Scientist: An isoleucine on a helix lined with acidic residues marks this site on molybdopterin adenylyltransferase. The binder is an antibody Fv.

The target sequence is: MNLECRTEDFAESETLARIGVLVVSDRASAGVYEDKGGAAVTDFLKKVICSNWIIISKIVPDGAESVASALIELSDGEGCDLILTTGGTGPSPRDLTPEGTQMVISRELPGFGELMRRVSLDQVPTAILSRQMAGTRDRSLIVNLPGRPSAIEICLNAIFPAIPYCLDLIGARRIEVNSDVCKAFRPGA

The starting heavy chain (HC) and light chain (LC), each numbered sequentially, are: VH: EVQLVQSGAEVKKPGSSVKVSCKASGGTSNSLSSSWVRQAPGQGLEWMGVIILVPGSTDYAQKFQGRVTITADESTSTAYMELSSLRSEDTAVYYCARSKKGLSYYILSYWGQGTLVTVSS VL: NFMLTQPHSVSESPGKTVTISCTRSSGSIDYNSVQWYQQRPGSAPTTVIYRDSERPSGVPDRFSGSIDSSSNSASLTISGLKTEDEADYYCQSVERKLLEAVFGGGTKLTVL

A model of the two together, with the target as the first chain:
Amino acid sequence: MNLECRTEDFAESETLARIGVLVVSDRASAGVYEDKGGAAVTDFLKKVICSNWIIISKIVPDGAESVASALIELSDGEGCDLILTTGGTGPSPRDLTPEGTQMVISRELPGFGELMRRVSLDQVPTAILSRQMAGTRDRSLIVNLPGRPSAIEICLNAIFPAIPYCLDLIGARRIEVNSDVCKAFRPGA
Amino acid sequence: EVQLVQSGAEVKKPGSSVKVSCKASGGTSNSLSSSWVRQAPGQGLEWMGVIILVPGSTDYAQKFQGRVTITADESTSTAYMELSSLRSEDTAVYYCARSKKGLSYYILSYWGQGTLVTVSS
Amino acid sequence: NFMLTQPHSVSESPGKTVTISCTRSSGSIDYNSVQWYQQRPGSAPTTVIYRDSERPSGVPDRFSGSIDSSSNSASLTISGLKTEDEADYYCQSVERKLLEAVFGGGTKLTVL
Repeated sequence: MNLECRTEDFAESETLARIGVLVVSDRASAGVYEDKGGAAVTDFLKKVICSNWIIISKIVPDGAESVASALIELSDGEGCDLILTTGGTGPSPRDLTPEGTQMVISRELPGFGELMRRVSLDQVPTAILSRQMAGTRDRSLIVNLPGRPSAIEICLNAIFPAIPYCLDLIGARRIEVNSDVCKAFRPGA
Repeated sequence: EVQLVQSGAEVKKPGSSVKVSCKASGGTSNSLSSSWVRQAPGQGLEWMGVIILVPGSTDYAQKFQGRVTITADESTSTAYMELSSLRSEDTAVYYCARSKKGLSYYILSYWGQGTLVTVSS
Repeated sequence: NFMLTQPHSVSESPGKTVTISCTRSSGSIDYNSVQWYQQRPGSAPTTVIYRDSERPSGVPDRFSGSIDSSSNSASLTISGLKTEDEADYYCQSVERKLLEAVFGGGTKLTVL
């Protein structure tokens, strides 16, 4: 049993996994509101990932075009391997993160949204109102998360075990997780 | 199939500016960015920059920062590249290019026919 | 910045196989995807390989791309050479430090 992260020596910053955290909120982007969703995502990543990585954070207003543009910048411009969005996934008219995501992906991965709703439903009956989705763009995995910190943790605990292998399959940079915190699964390992 | 048709050849004097157009047709909803690449006579390809068509943010190669401006007009499906303070070494064929939906904008899937810009006194 | 170095020219007979190399001067070739473009005389480039080894629709399977991490290089291999393969070939990758695309110097392929 391997209880420790891989100890590969990464000498150069361009070999580090790049993880985008995109906060989607009209109020947060205007500076009116301190965003706690992005912090919850960042705290989870620091707890779970034990390989070397860097974070690239953005805050944008709600809207499909706003989200789409930011996702392109994070994926293409910044070279993010994984992009986690928070906010804009409900049924309200300004909640358009899934629409923005759909504009930029080539392949949807519906199992992510299904699982996140399933585990959230064990907590609250309103989980079915969430429109979270996931998909791939080139060598990036994009996953929508809810805005609430507690919901973010529940969703990430459920889906993160599949993320490292997904990154391998799309040719993204490899990440390793602390097996005491997250049991990532790779077939044959 | 996306088709990119560029404006015609131009002859310019040093110190002036040129603006090349690139009209997309045949599936413009498949691409959210427009890139520009140039090629001097007998030389290789050189990336100039990109526009993310919605809402129009841009990234420019460091070499051209301050001289190049890339814009787009959604209503006509047309992107533009303007290069100012022209010099003789700016003589080149200028290409527009776009990526297929879901691919990085650095993966240049579709290319325009090219526009020759000649800078001479 | 890094550079992508290609041989200036290569030649080979019809029906044979040619390989065009693309060596990255600094940083790992593995870090960013490599594209290959074909440019026939007087024409715009076209994409023959993207993401190291993938072919766009319509590109014959005799075109292949590969990465060699130990030599920090990419290769375009064209088997069963045809006279219409005579063209300039450019590799391309991304400089993340400057957030821009970088092209190799190009290779003129002559089919004799």

Colleague: That isoleucine is target I72, and HC L32, I52 and Y105 gather around it. Elsewhere, LC R51 and D52 form salt bridges with target D138 and R139. All structures and outcomes here are computed predictions, and real binding may differ.

Scientist: Will LC S28D let the binder engage the target more strongly?

Colleague: No, about as strongly, by prediction. The serine in CDR-L1 only grazes target E14, and the aspartate finds no lasting partner, so little seems at stake. The starting design remains our reference.

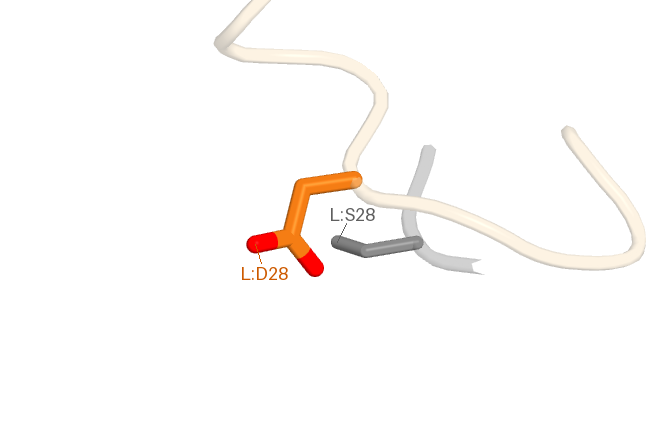
LC S28D is shown with the old side chain gray and the new one orange; target residues, blue in close-ups, are too distant to appear here. Each close-up shows one of several predicted models, with close polar atoms joined by dashes; the discussion ignores those that don't recur across predictions.

Scientist: Is the mutant combining HC L32D/S57F with LC G27F likely to gain or lose affinity?

Colleague: Likely to lose a great deal. HC D32 keeps target I72 and pairs with R137, but gives up leucine's contact with M103. HC F57 loses serine's hydrogen bond to target E73. LC F27 rests against target E14, while the binder shifts and LC R51 stops packing against target D138. Putting charge into a hydrophobic contact may be costly, but no edit is isolated.

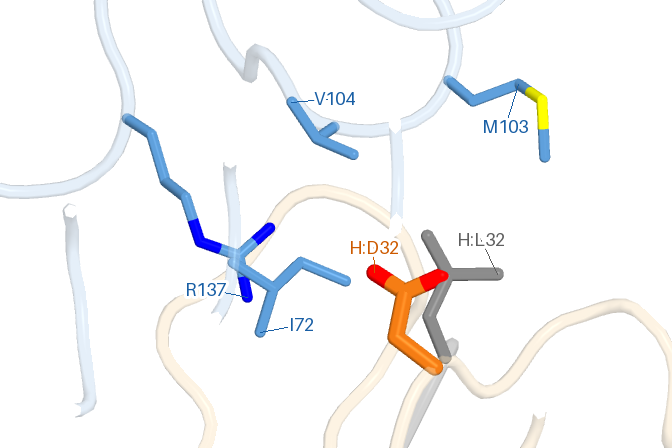
HC L32D is shown with target I72, M103, V104 and R137.

Scientist: What is the expected outcome of HC Y105R?

Colleague: Probably unchanged binding. This CDR-H3 tyrosine lies against target I72 and D76. Arginine keeps the packing and backbone hydrogen bond with D76 and adds salt bridges to E73 and D76, but leaves I72. HC I52 also loses target S69 and E73, so gains and losses may cancel.

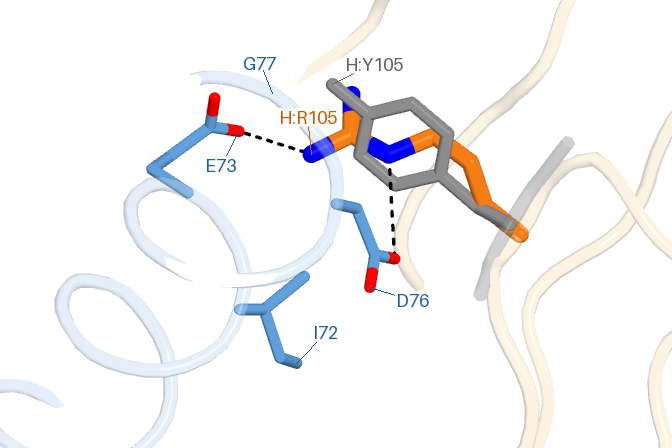
HC Y105R is shown with target I72, E73, D76 and G77.

Scientist: Is HC I52F/K101V/G102S expected to strengthen binding?

Colleague: No, predicted binding is far weaker. In the reference, HC I52 sits against target S69, I72 and E73, HC K101 meets target M103, and HC G102 skims the surface around target R137. The mutant cannot be placed reliably, so its contacts offer no explanation. Crowding by phenylalanine or serine is only a guess.

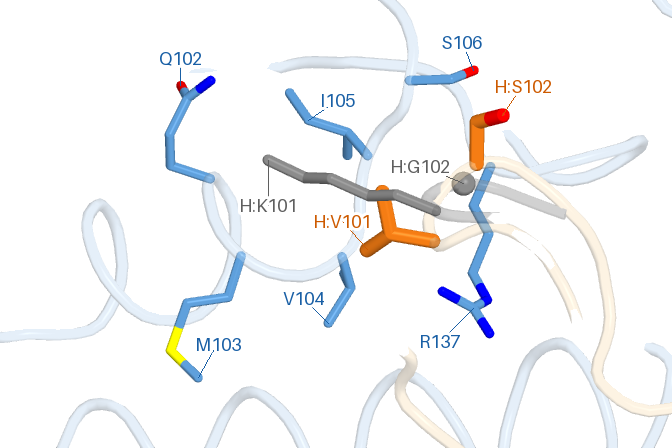
HC K101V/G102S, laid onto the reference pose, is shown with target Q102, M103, V104, I105, S106 and R137.

Scientist: Assess whether HC P55Q is likely to gain or lose affinity.

Colleague: Likely to lose heavily. The CDR-H2 proline only brushes target S69. Glutamine reaches target I54 and I55 and hydrogen-bonds to the target W53 backbone, but the binder moves, parting HC L32 from target M103 and HC I52 from target S69. Proline's rigidity may hold the loop in a useful shape.

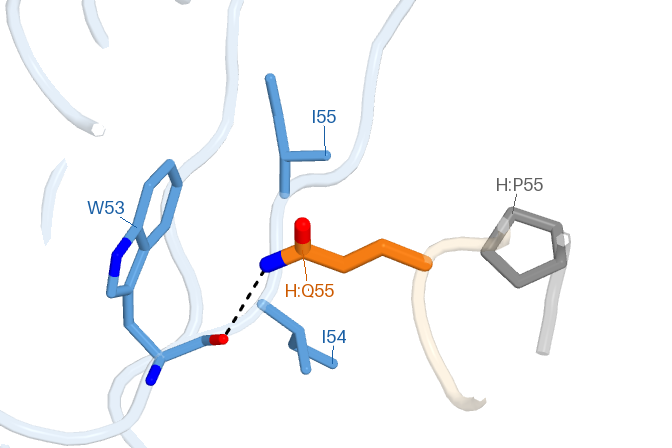
HC P55Q is shown with target W53, I54 and I55, with the old binder laid onto the new pose.

Scientist: What should we expect from LC L99K?

Colleague: Probably improved binding. The CDR-L3 leucine hardly reaches target G77 and E78, whereas lysine lies against G77 and forms a salt bridge with E78. A long, positive side chain appears to suit this acidic patch. This mutant becomes the reference.

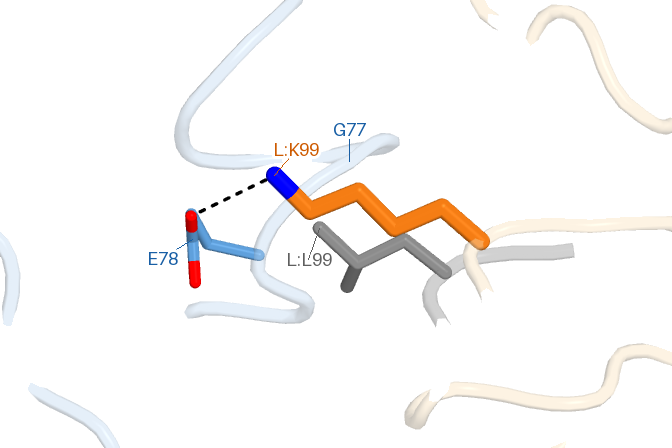
LC L99K is shown with target G77 and E78.

Scientist: Will LC G27E make the binder hold more strongly?

Colleague: No, it is predicted to hold about as strongly. Glutamate lies against target E14, which glycine only grazes, but their like charges may offset the added contact. LC R51 also comes near target R139, another like-charge pairing. The reference stays.

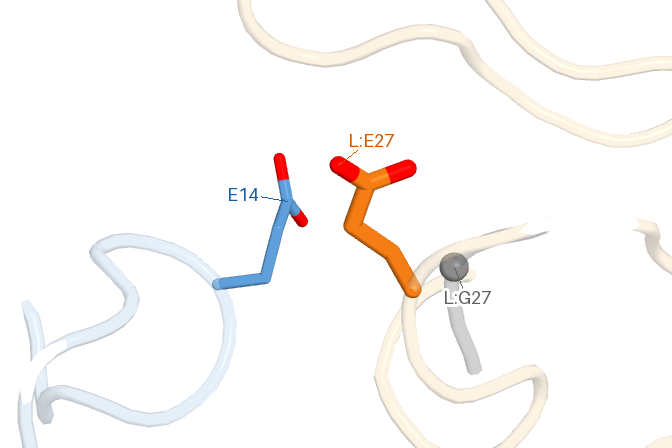
LC G27E is shown with target E14.

Scientist: Is LC S33R predicted to gain or lose affinity?

Colleague: It is predicted to suffer a sharp loss. This CDR-L1 serine sits at the fringe of target D138 and R139. Arginine instead meets target I72 and forms a salt bridge with D76, and the binder shifts. The long side chain may not fit the original arrangement.

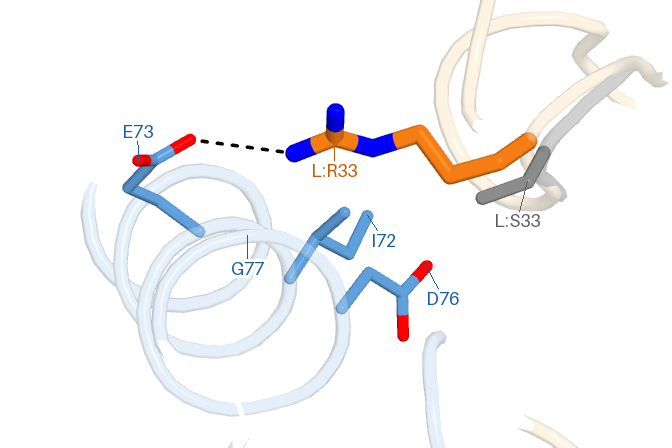
LC S33R is shown with target I72, E73, D76 and G77, with the old binder laid onto the new pose.

Scientist: What is the expected binding outcome of LC D52Y?

Colleague: Probably no real change. The CDR-L2 aspartate's salt bridge to target R139 becomes a hydrogen bond from tyrosine. A neutral polar partner apparently serves about as well, and the edit is not kept.

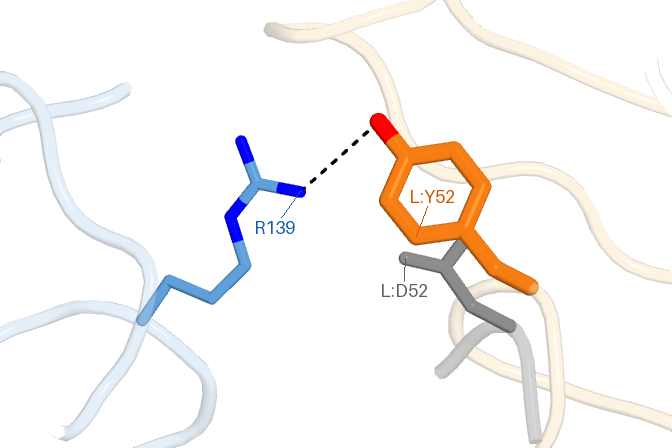
LC D52Y is shown with target R139.

Scientist: Will HC V54I engage the target more strongly?

Colleague: No, modelled binding is about the same. Both residues rest against target E65 and make a backbone hydrogen bond to target S69. The extra carbon seems to add nothing useful, so valine stays.

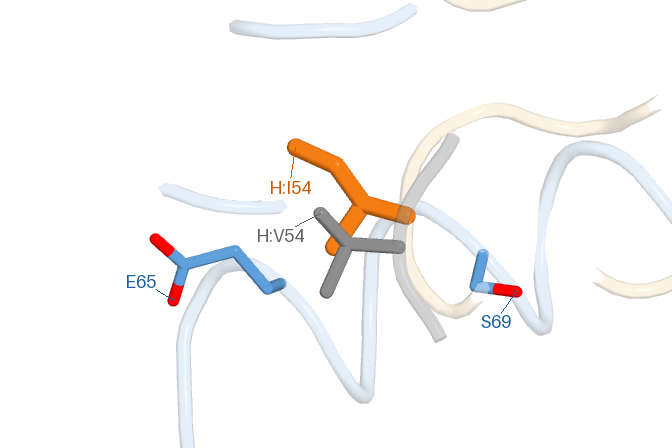
HC V54I is shown with target E65 and S69.

Scientist: Is HC S33T together with LC G27K/E95D likely to gain or lose affinity?

Colleague: Likely to gain. In CDR-H1, threonine reaches target I72, where serine has no stable contact. LC K27 settles against target E14, which glycine scarcely reaches, and neither acid at LC 95 has a steady target partner. Backbone hydrogen bonds from HC V54 to target S69 and LC S28 to target E14 disappear. A methyl beside isoleucine and a positive charge near glutamate could both help, but their shares are unknown. All three edits enter the reference.

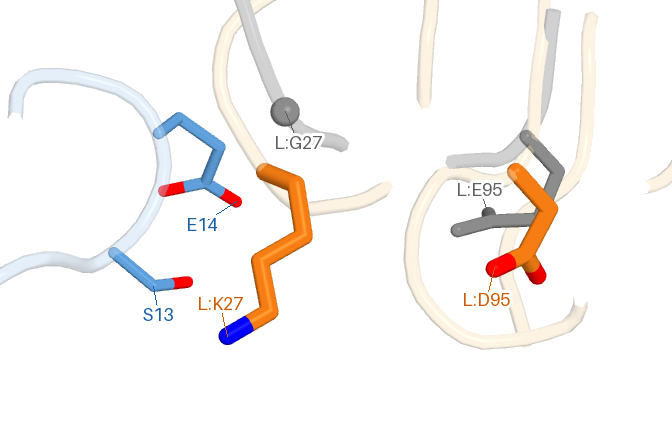
LC G27K/E95D is shown with target S13 and E14.

Scientist: What is expected of HC Y105H/Y106N/I107H?

Colleague: Probably diminished binding. HC H105 keeps tyrosine's contacts with target D76 but loses I72, while HC 106 stays marginal to target D76. HC H107 packs and hydrogen-bonds with target D138, which isoleucine only brushes, and HC E74 approaches the like-charged target E65. Losing the I72 contact may not be the whole explanation, since HC Y105R tolerates that.

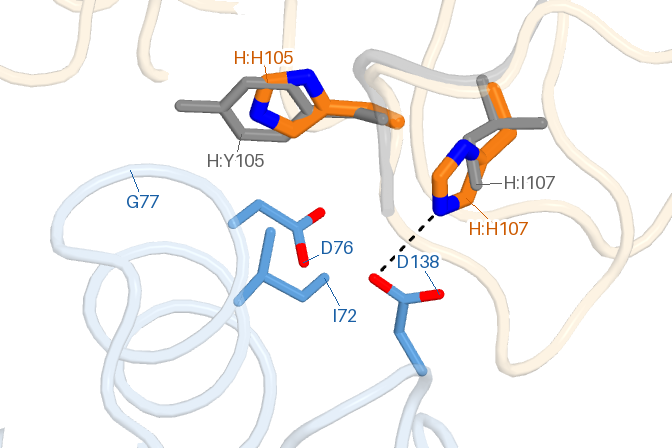
HC Y105H/I107H is shown with target I72, D76, G77 and D138.

Scientist: Is HC T33Y expected to give stronger binding?

Colleague: No, weaker binding is predicted. Tyrosine meets target I72 as threonine does, but neighbouring HC L32 loses its own contact there, and HC E74 again nears target E65. The bulky ring may displace the leucine, so threonine stays.

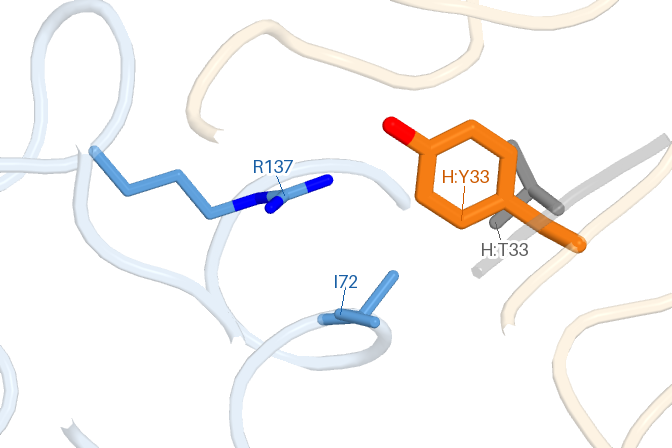
HC T33Y is shown with target I72 and R137.

Scientist: Assess whether HC Y105E with LC K27G/S33R is likely to gain or lose affinity.

Colleague: Likely to lose a great deal. The binder adopts a different pose. HC E105 abandons target I72 and D76 and sits by the like-charged D138, while LC G27 loses target E14. LC R33 trades serine's hydrogen bond to target R139 for packing at I72 and salt bridges with E73 and D76. LC S33R is damaging alone, so it plausibly contributes here.

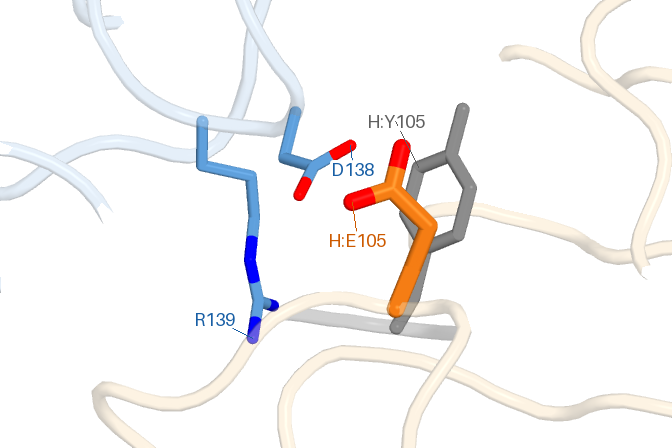
HC Y105E is shown with target D138 and R139, with the old binder laid onto the new pose.

Scientist: Which design comes out best overall?

Colleague: The one carrying HC S33T and LC G27K/E95D/L99K. It is predicted to bind far better than the start, with a confidently modelled interface.

Its sequence is: VH: EVQLVQSGAEVKKPGSSVKVSCKASGGTSNSLTSSWVRQAPGQGLEWMGVIILVPGSTDYAQKFQGRVTITADESTSTAYMELSSLRSEDTAVYYCARSKKGLSYYILSYWGQGTLVTVSS VL: NFMLTQPHSVSESPGKTVTISCTRSSKSIDYNSVQWYQQRPGSAPTTVIYRDSERPSGVPDRFSGSIDSSSNSASLTISGLKTEDEADYYCQSVDRKLKEAVFGGGTKLTVL

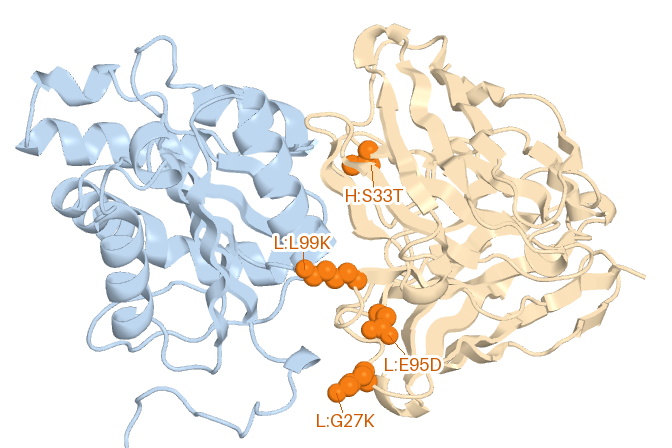
The whole final complex is shown with the target pale blue, the binder pale orange and side chains that differ from the start as orange spheres.

Scientist: What does this target want from a binder?

Colleague: The predictions favor hydrophobic packing around target I72, supplied by HC L32, I52 and Y105 and a compact threonine at HC 33. Arginine is tolerated at HC 105, apparently by pairing with the nearby acids. Hydrogen bonds flank this core, from HC S57 to target E73 and from the backbone of HC G102 and L103 to target D138 and R137.

On the light chain they favor complementary charges: LC K99 at target E78, the clearest single gain, LC R51 at target D138, and possibly LC K27 near target E14. Target R139 is suited by a small serine at LC 33 and an acid or other hydrogen-bonding partner at LC 52.

They favor keeping HC P55 and avoiding bulk at HC 33 and LC 33. Less certainly, because the edits come in groups, they disfavor acids at HC 32 and 105 and disturbing HC I52, K101 and G102. A new salt bridge or hydrogen bond does not appear to repay moving the binder out of its pose.